Shaping a minibinder for a LIM domain protein

The surface this binder covers is a long stretch of a LIM zinc-binding domain-containing protein from Bilateria. It offers exposed strand edges, several phenylalanines and a positively charged patch of arginine and lysine.

Target sequence: MVVGRPGSEIFRHSEPGQQPLGGGKRCITAIGKTFHPEHFTCSDCGCTFEHEGFHEKDGLPYCRNDFFKKFGPKCHGCDKPITNKFITALSTHWHPECFICQKCHRNFDGGPFFEHEGSPFCEQHFHQERGSLCQTCQKPISGRCIFAMGSKYHPEHFCCSYCNKQLCRGTFKEANKKPFCHQCYDKINQ

Starting 65-residue minibinder: QLEFAQQAEFNIPEEELTPEVKRAIEAEVRAEFEADKREAERLGFTRFRFVVRFRPIRVGRARLN

Co-folded model of the target and the binder:
């Protein structure tokens, strides 16, 4: 039975051949050849494969660890080999401990992450890094964003400093870096 | 010369930001701008500029393998 996933199987895991019966000493049949057990070893570290099986590349056997160190994917976060479980995200591969918010280093715990310039963030730091936090409440702005006086606001948080009328429509006046509706501005400057 | 400029920015999930949604939002904001322009003219503004900016929100979920 075929075991594995399409696209993740550029290197096949194989099991050694059956051991012969009779005659005392066992032989290993693998990779189209017969070996003494002590000679069928990892091409890199020299360990035997016992009942674990082996990985093959270009006609040479490898243990799992050395196979993934030499030929496996690298973590996009730390650029070191992935030799065990990994996360697939942002069209690349990551150690689970490396796929965290790039600002606060929190794990996403299977929840959503937000992508900014190829890196993962939690929602708060995504909006902080790209500049879409409300100046009034310091929370993410989703949907319509009011840009005024060099800052960004939720529409409901851009209000006249005197009467608290929302100023998201039309024109407003500014005094001392505070917004006012026209009526209140005229009152203050009387 | 006084310039009345309006920037409308929309932070919308990428999968919801279709050409139809963009056109609908742009039309709505333009109508708002045209309505507000008349008051701005009475207040002495003589130059007018209108910009709509869409900023996609890219959300994903990781897959453990």
């Amino acid at each position: 039975m075929v075991v594995g996933r399409p696209g993740s199987e550029i290197f096949r895991h194989s099991e050694p051949g059956q051991q012969p019966l009779g005659g005392g000493k066992r032989c290993i049949t693998a990779i189209g050849k017969t070996f003494h057990p002590e000679h069928f070893t990892c091409s890199d570290c020299g360990c035997t494969f016992e009942h674990e099986g082996f990985h093959e590349k270009d006609g040479l056997p490898y243990c799992r660890n050395d196979f993934f160190k030499k030929f496996g994917p690298k973590c996009h976060g730390c650029d070191k080999p992935i030799t065990n479980k990994f996360i697939t995200a942002l069209s690349t591969h990551w150690h689970p401990e490396c796929f965290i918010c790039q600002k606060c280093h929190r794990n996403f715990d299977g929840g959503p992450f937000f992508e900014h310039e190829g890196s993962p963030f939690c929602e708060q730091h995504f909006h902080q890094e790209r500049g879409s936090l409300c100046q009034t409440c310091q929370k993410p702005i989703s949907g319509r964003c009011i840009f005024a006086m060099g800052s960004k606001y939720h529409p409901e948080h851009f209000c006249c400093s005197y009467c608290n009328k929302q100023l998201c429509r039309g024109t407003f006046k500014e005094a001392n870096k505070k917004p006012f509706c026209h009526q209140c501005y005229d009152k203050i400057n009387q | 010369q006084l310039e009345f400029a309006q920037q409308a920015e929309f932070n919308i999930p990428e999968e919801e930001l279709t050409p139809e949604v963009k056109r609908a939002i742009e039309a709505e904001v333009r109508a708002e701008f045209e309505a507000d322009k008349r008051e701005a003219e009475r207040l002495g503004f003589t130059r007018f500029r209108f910009v709509v900016r869409f900023r996609p929100i890219r959300v994903g979920r990781a897959r453990l393998n």

Every structure and binding effect here is computed, with nothing measured in a lab. Each mutant is built on the template, meaning the best design so far, and compared with it.

What do F4L and N11E do in the binder's first strand? F4 rests on target G170 and T171, while N11 hydrogen bonds to target R130 and pairs backbones with G143.

Prediction: The pair destabilizes the complex and is dropped. L4 reaches only T171. E11 keeps the backbone bond, touches target S132 and forms a salt bridge with R130, but these gains apparently fail to offset lost packing, including that of binder E9 on target C145.

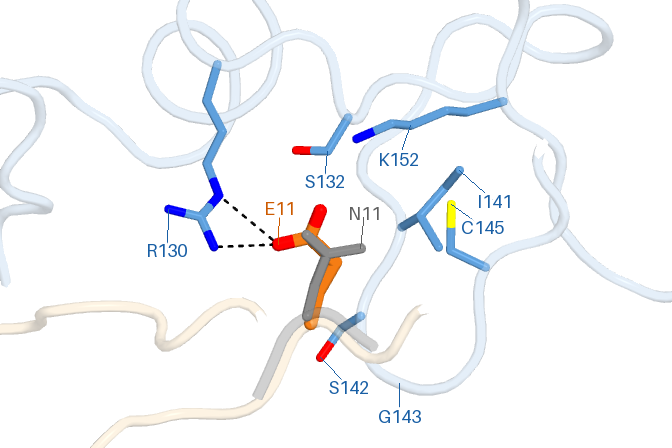
N11E near target R130, S132 and G143, with the old side chain gray, the new one orange and target residues blue. Here and below, any dashes link polar atoms that lie close in one sampled model; the text goes by what most predictions agree on, which may be fewer bonds.

How about F10Y with N65Q? F10 lies against target R144. The terminal N65 pairs backbones with target F86, leans on it and hydrogen bonds to T88.

Prediction: Stability is about the same, so the template stays. Y10 still meets R144, and Q65 holds F86 but loses the T88 bond, which seems dispensable.

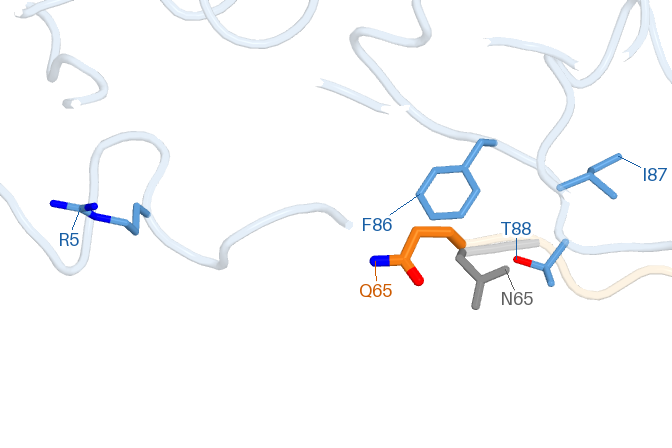
N65Q beside target F86, I87 and T88.

What happens with N11D and L43M? N11 bonds to target R130 and G143, and L43, in the helix, touches target H182.

Prediction: The complex is strongly destabilized, and neither replacement is kept. M43 still touches H182, while D11 retains G143 and gains a salt bridge to R130 and a backbone bond to target S142. These contacts do not explain the loss.

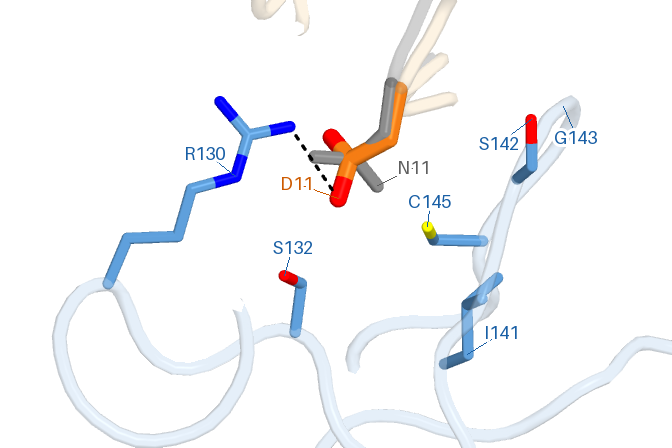
N11D among target R130, S142 and G143.

Do Q7T and A40T make a difference? Q7 lies on target F147, and A40, in the helix, only grazes target T171.

Prediction: Little changes, and the template stands. Neither threonine makes steady contact with the target, suggesting that the original side chains contribute little.

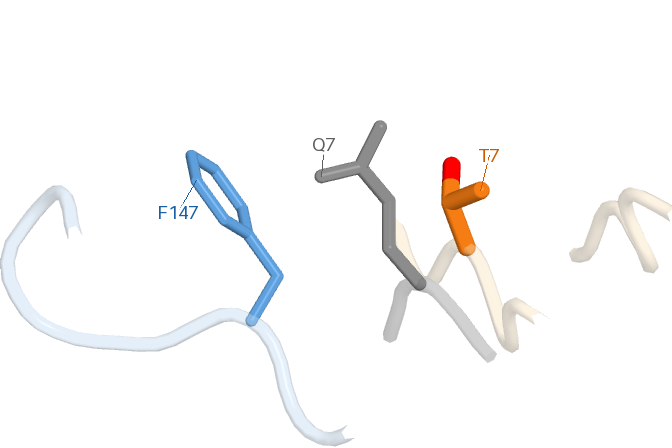
Q7T next to target F147.

What follows from N11Y and V29S? N11 links target R130 and G143, while V29, in the helix, brushes target R144.

Prediction: This mutant greatly destabilizes the complex and is discarded. It cannot be placed reliably on the target, so its contacts are unknown. Tyrosine may crowd the site, or serine may weaken the binder's helix.

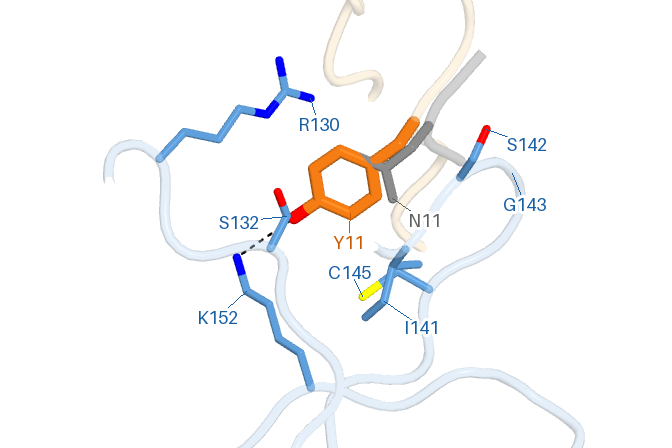
N11Y with target R130, I141 and G143.

And F10Y combined with N11D? The original neighbors contact target R144, and R130 and G143, respectively.

Prediction: A large destabilization leaves the template in place. Y10 stays on R144, and D11 again forms a salt bridge with R130. Since F10Y is tolerated in another pairing and both N11D mutants fare badly, aspartate is the likely cause. The site seems to prefer a neutral amide despite the nearby positive charge.

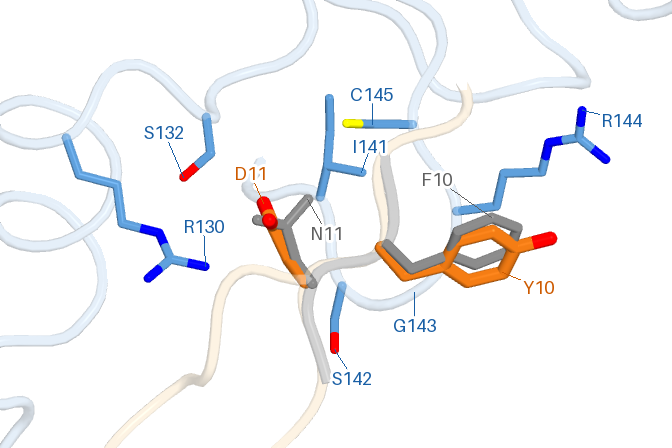
N11D and F10Y near target R130, G143 and R144.

What do the methionines of Q7M and L64M bring? Q7 contacts target F147, and L64, in the last strand, skims target K85, F86, I87 and P96.

Prediction: They leave stability roughly unchanged and are not adopted. M7 keeps F147, and M64 settles against K85, I87 and P96. Closer packing here appears to add little.

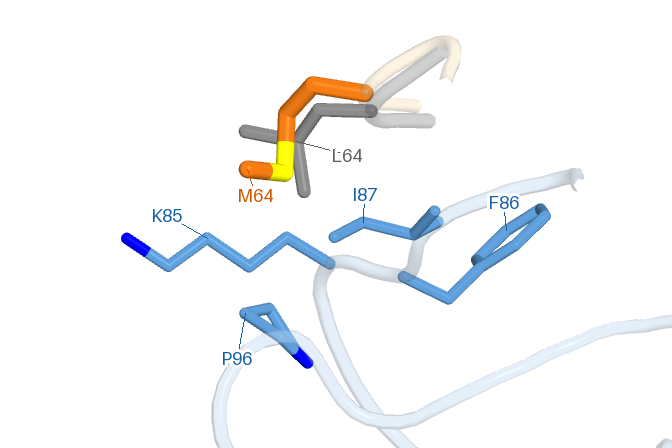
L64M beside target K85, I87 and P96.

How do A35Y and R63Y fare? A35, in the helix, is just within reach of target R169. R63 lies against target T88 and pairs with its backbone.

Prediction: The effect is about neutral, and the template holds. Y35 still only brushes R169. Y63 loses the packing but keeps the backbone bond, which probably matters more at this position.

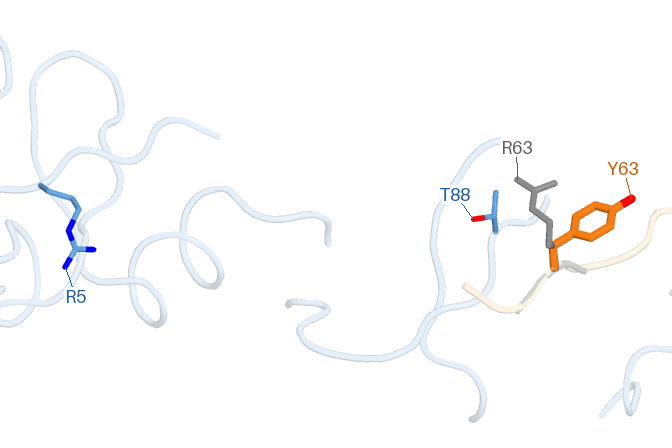
R63Y next to target T88.

What about F10D, E39Q and I57V together? F10 covers target R144, E39 in the helix has no steady partner, and I57 in the second strand nestles against target F114 and F126.

Prediction: The trio sharply destabilizes the complex and is set aside. No dependable binding arrangement emerges. Losing the ring at 10 or shrinking the hydrophobic side chain at 57 could be responsible, but their effects cannot be separated.

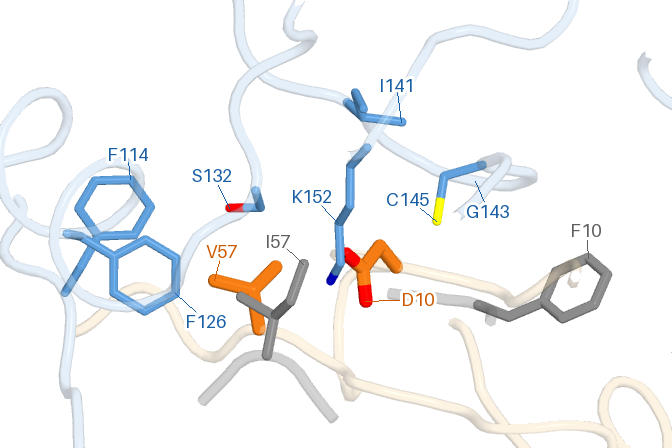
F10D and I57V with target F114, F126, G143 and C145.

Does the complex respond to R58K and L64F? R58, in a loop, touches target E115 and pairs with its backbone. L64 sits loosely by target I87 and its neighbors.

Prediction: Stability hardly moves, so neither is retained. K58 preserves the positive charge and the E115 contacts, which may explain its tolerance. F64 meets target I87 and G110 without evident benefit.

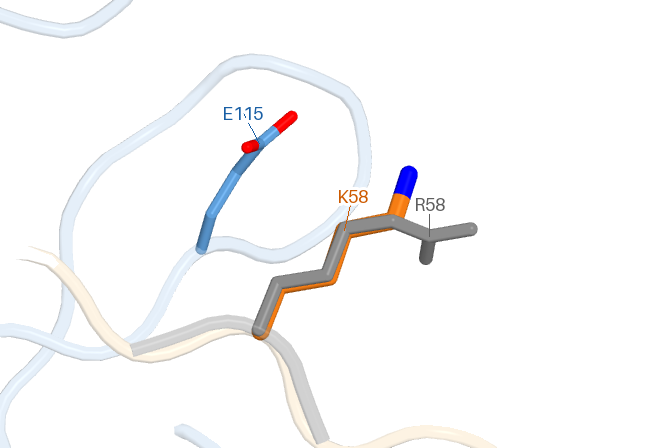
R58K beside target E115.

What comes of R55Y and A62V? R55, in the second strand, packs against and hydrogen bonds with target R130, despite the like charges of R130 and K152. A62, in the loop, touches target F99.

Prediction: These replacements destabilize the complex and are dropped. V62 adds target I87 and F113, but Y55 touches R130 without hydrogen bonding. Losing those bonds may cost more than the extra packing and reduced repulsion return.

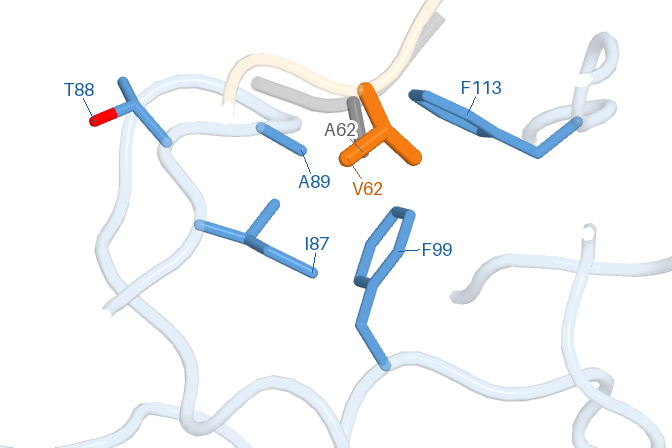
A62V among target I87, F99 and F113.

Where do L43Y and V59I lead? L43 meets target H182, and V59, in the loop, meets target F114.

Prediction: Together they stabilize the complex, and this mutant becomes the template. Both residues keep their partners. An aromatic ring may suit the histidine, and isoleucine may cover more of the phenylalanine, though either could account for the gain.

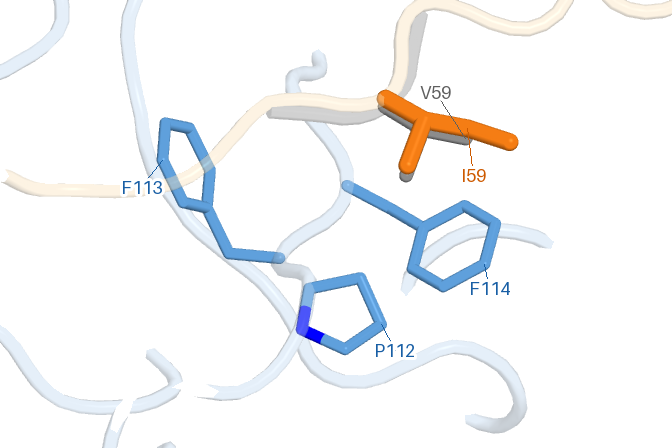
V59I beside target P112, F113 and F114.

What do F4S and R55Q do to this template? F4 rests on target G170 and T171, and R55 bonds to target R130 through both backbone and side chain.

Prediction: The complex is destabilized, so the template stays. S4 bonds to target F172 and E174, and binder Q6 gains contacts nearby. Q55, however, keeps only its backbone bond to R130. The new contacts may not make up for the missing arginine and phenylalanine.

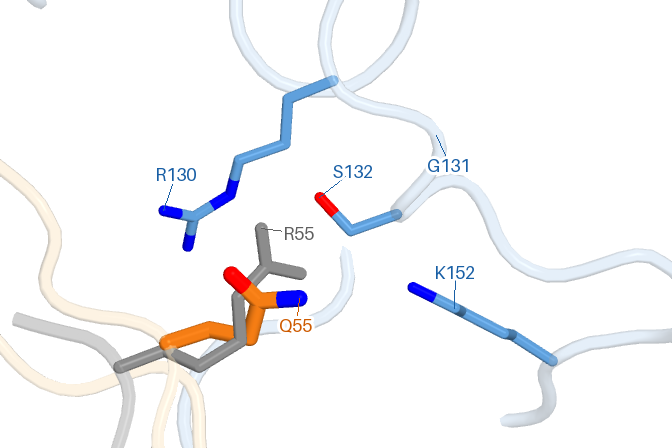
R55Q near target R130 and K152.

How does R55W work with G60I? R55 holds target R130, while G60, in the loop, pairs backbones with target F113.

Prediction: Strong destabilization rules this mutant out. W55 stays on R130 but loses the side-chain bond to its backbone, like the other replacements at 55. I60 keeps its bond and adds packing on F113, yet a branched residue may strain a loop shaped around glycine.

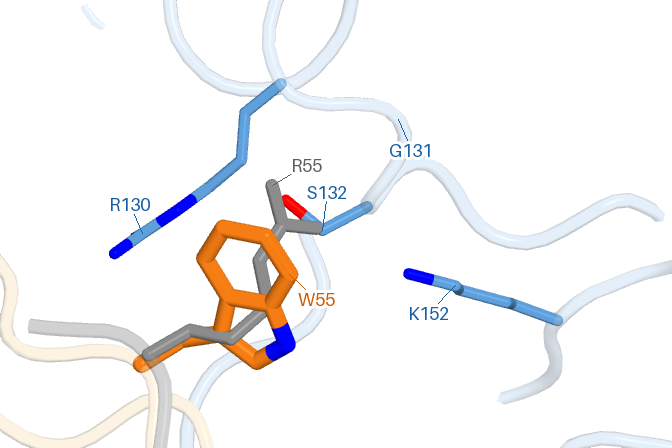
R55W near target R130, G131 and K152.

What is the effect of F10H, E39N and R61H? F10 contacts target R144, and E39 grazes target G170 and T171. R61, in the loop, touches target P112 and bonds to the G110 backbone.

Prediction: The complex is about as stable as before, and the template is unchanged. The histidines maintain packing on R144 and P112, while the G110 bond and the light contacts at 39 disappear. A flat ring may be all that position 10 needs.

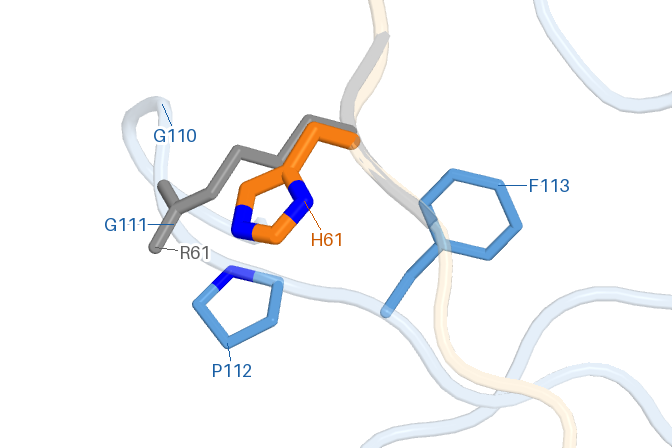
R61H beside target G110 and P112.

What happens with A8L, F45Y and A62P? A8, in the first strand, brushes target R144. The loop residues F45 and A62 touch target T171 and F99, respectively.

Prediction: The combination stabilizes the complex and becomes the template. L8 skims target R144, C145 and I146, Y45 keeps T171, and P62 fits against F99, G110 and F113. Binder Q7 also gains a backbone bond to target F147, and binder E28 a salt bridge to target R144. Proline may hold the loop in its bound shape, but no single replacement can be credited.

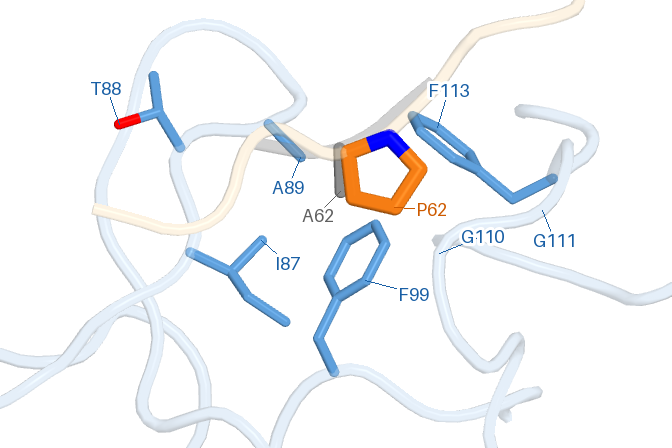
A62P among target F99, G110 and F113.

The best design carries A8L, L43Y, F45Y, V59I and A62P, and is predicted to form a much more stable complex than the start, with a confidently modelled interface.

Final sequence: QLEFAQQLEFNIPEEELTPEVKRAIEAEVRAEFEADKREAERYGYTRFRFVVRFRPIRIGRPRLN

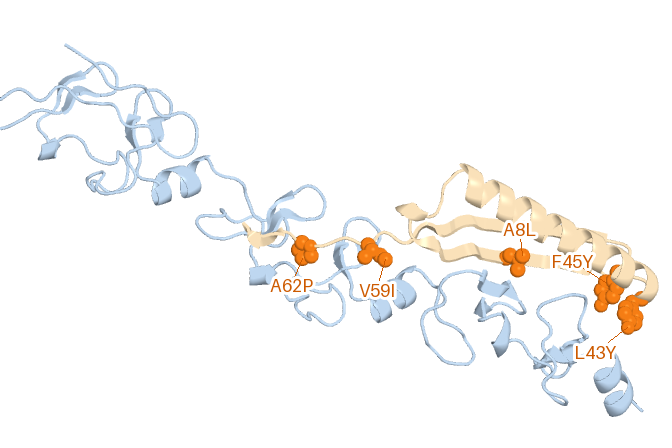
The final complex, with the target pale blue, the binder pale orange and side chains that differ from the start as orange spheres.

The predictions favor a binder that pairs backbones with both parts of this surface: binder positions 7, 9 and 11 with target F147, C145 and G143, and positions 58, 60, 63 and 65 with target E115, F113, T88 and F86. Around target R130 they favor asparagine at 11 and arginine at 55. Elsewhere on the positive patch, the best model places a ring at 10 and acidic residues at 9, 28, 32 and 36 against target R144, K152 and R169.

Against the target's phenylalanines, the favored design has isoleucines at 57 and 59 and proline at 62, with glycine retained at 60. Tyrosines at 43 and 45 meet target H182 and T171. Because replacements come in groups, individual preferences remain inferences, but the predictions argue against acidic or bulky residues at 11, giving up arginine at 55, and possibly removing the rings at 4 and 10. An added salt bridge or packing contact does not by itself mean a more stable predicted complex.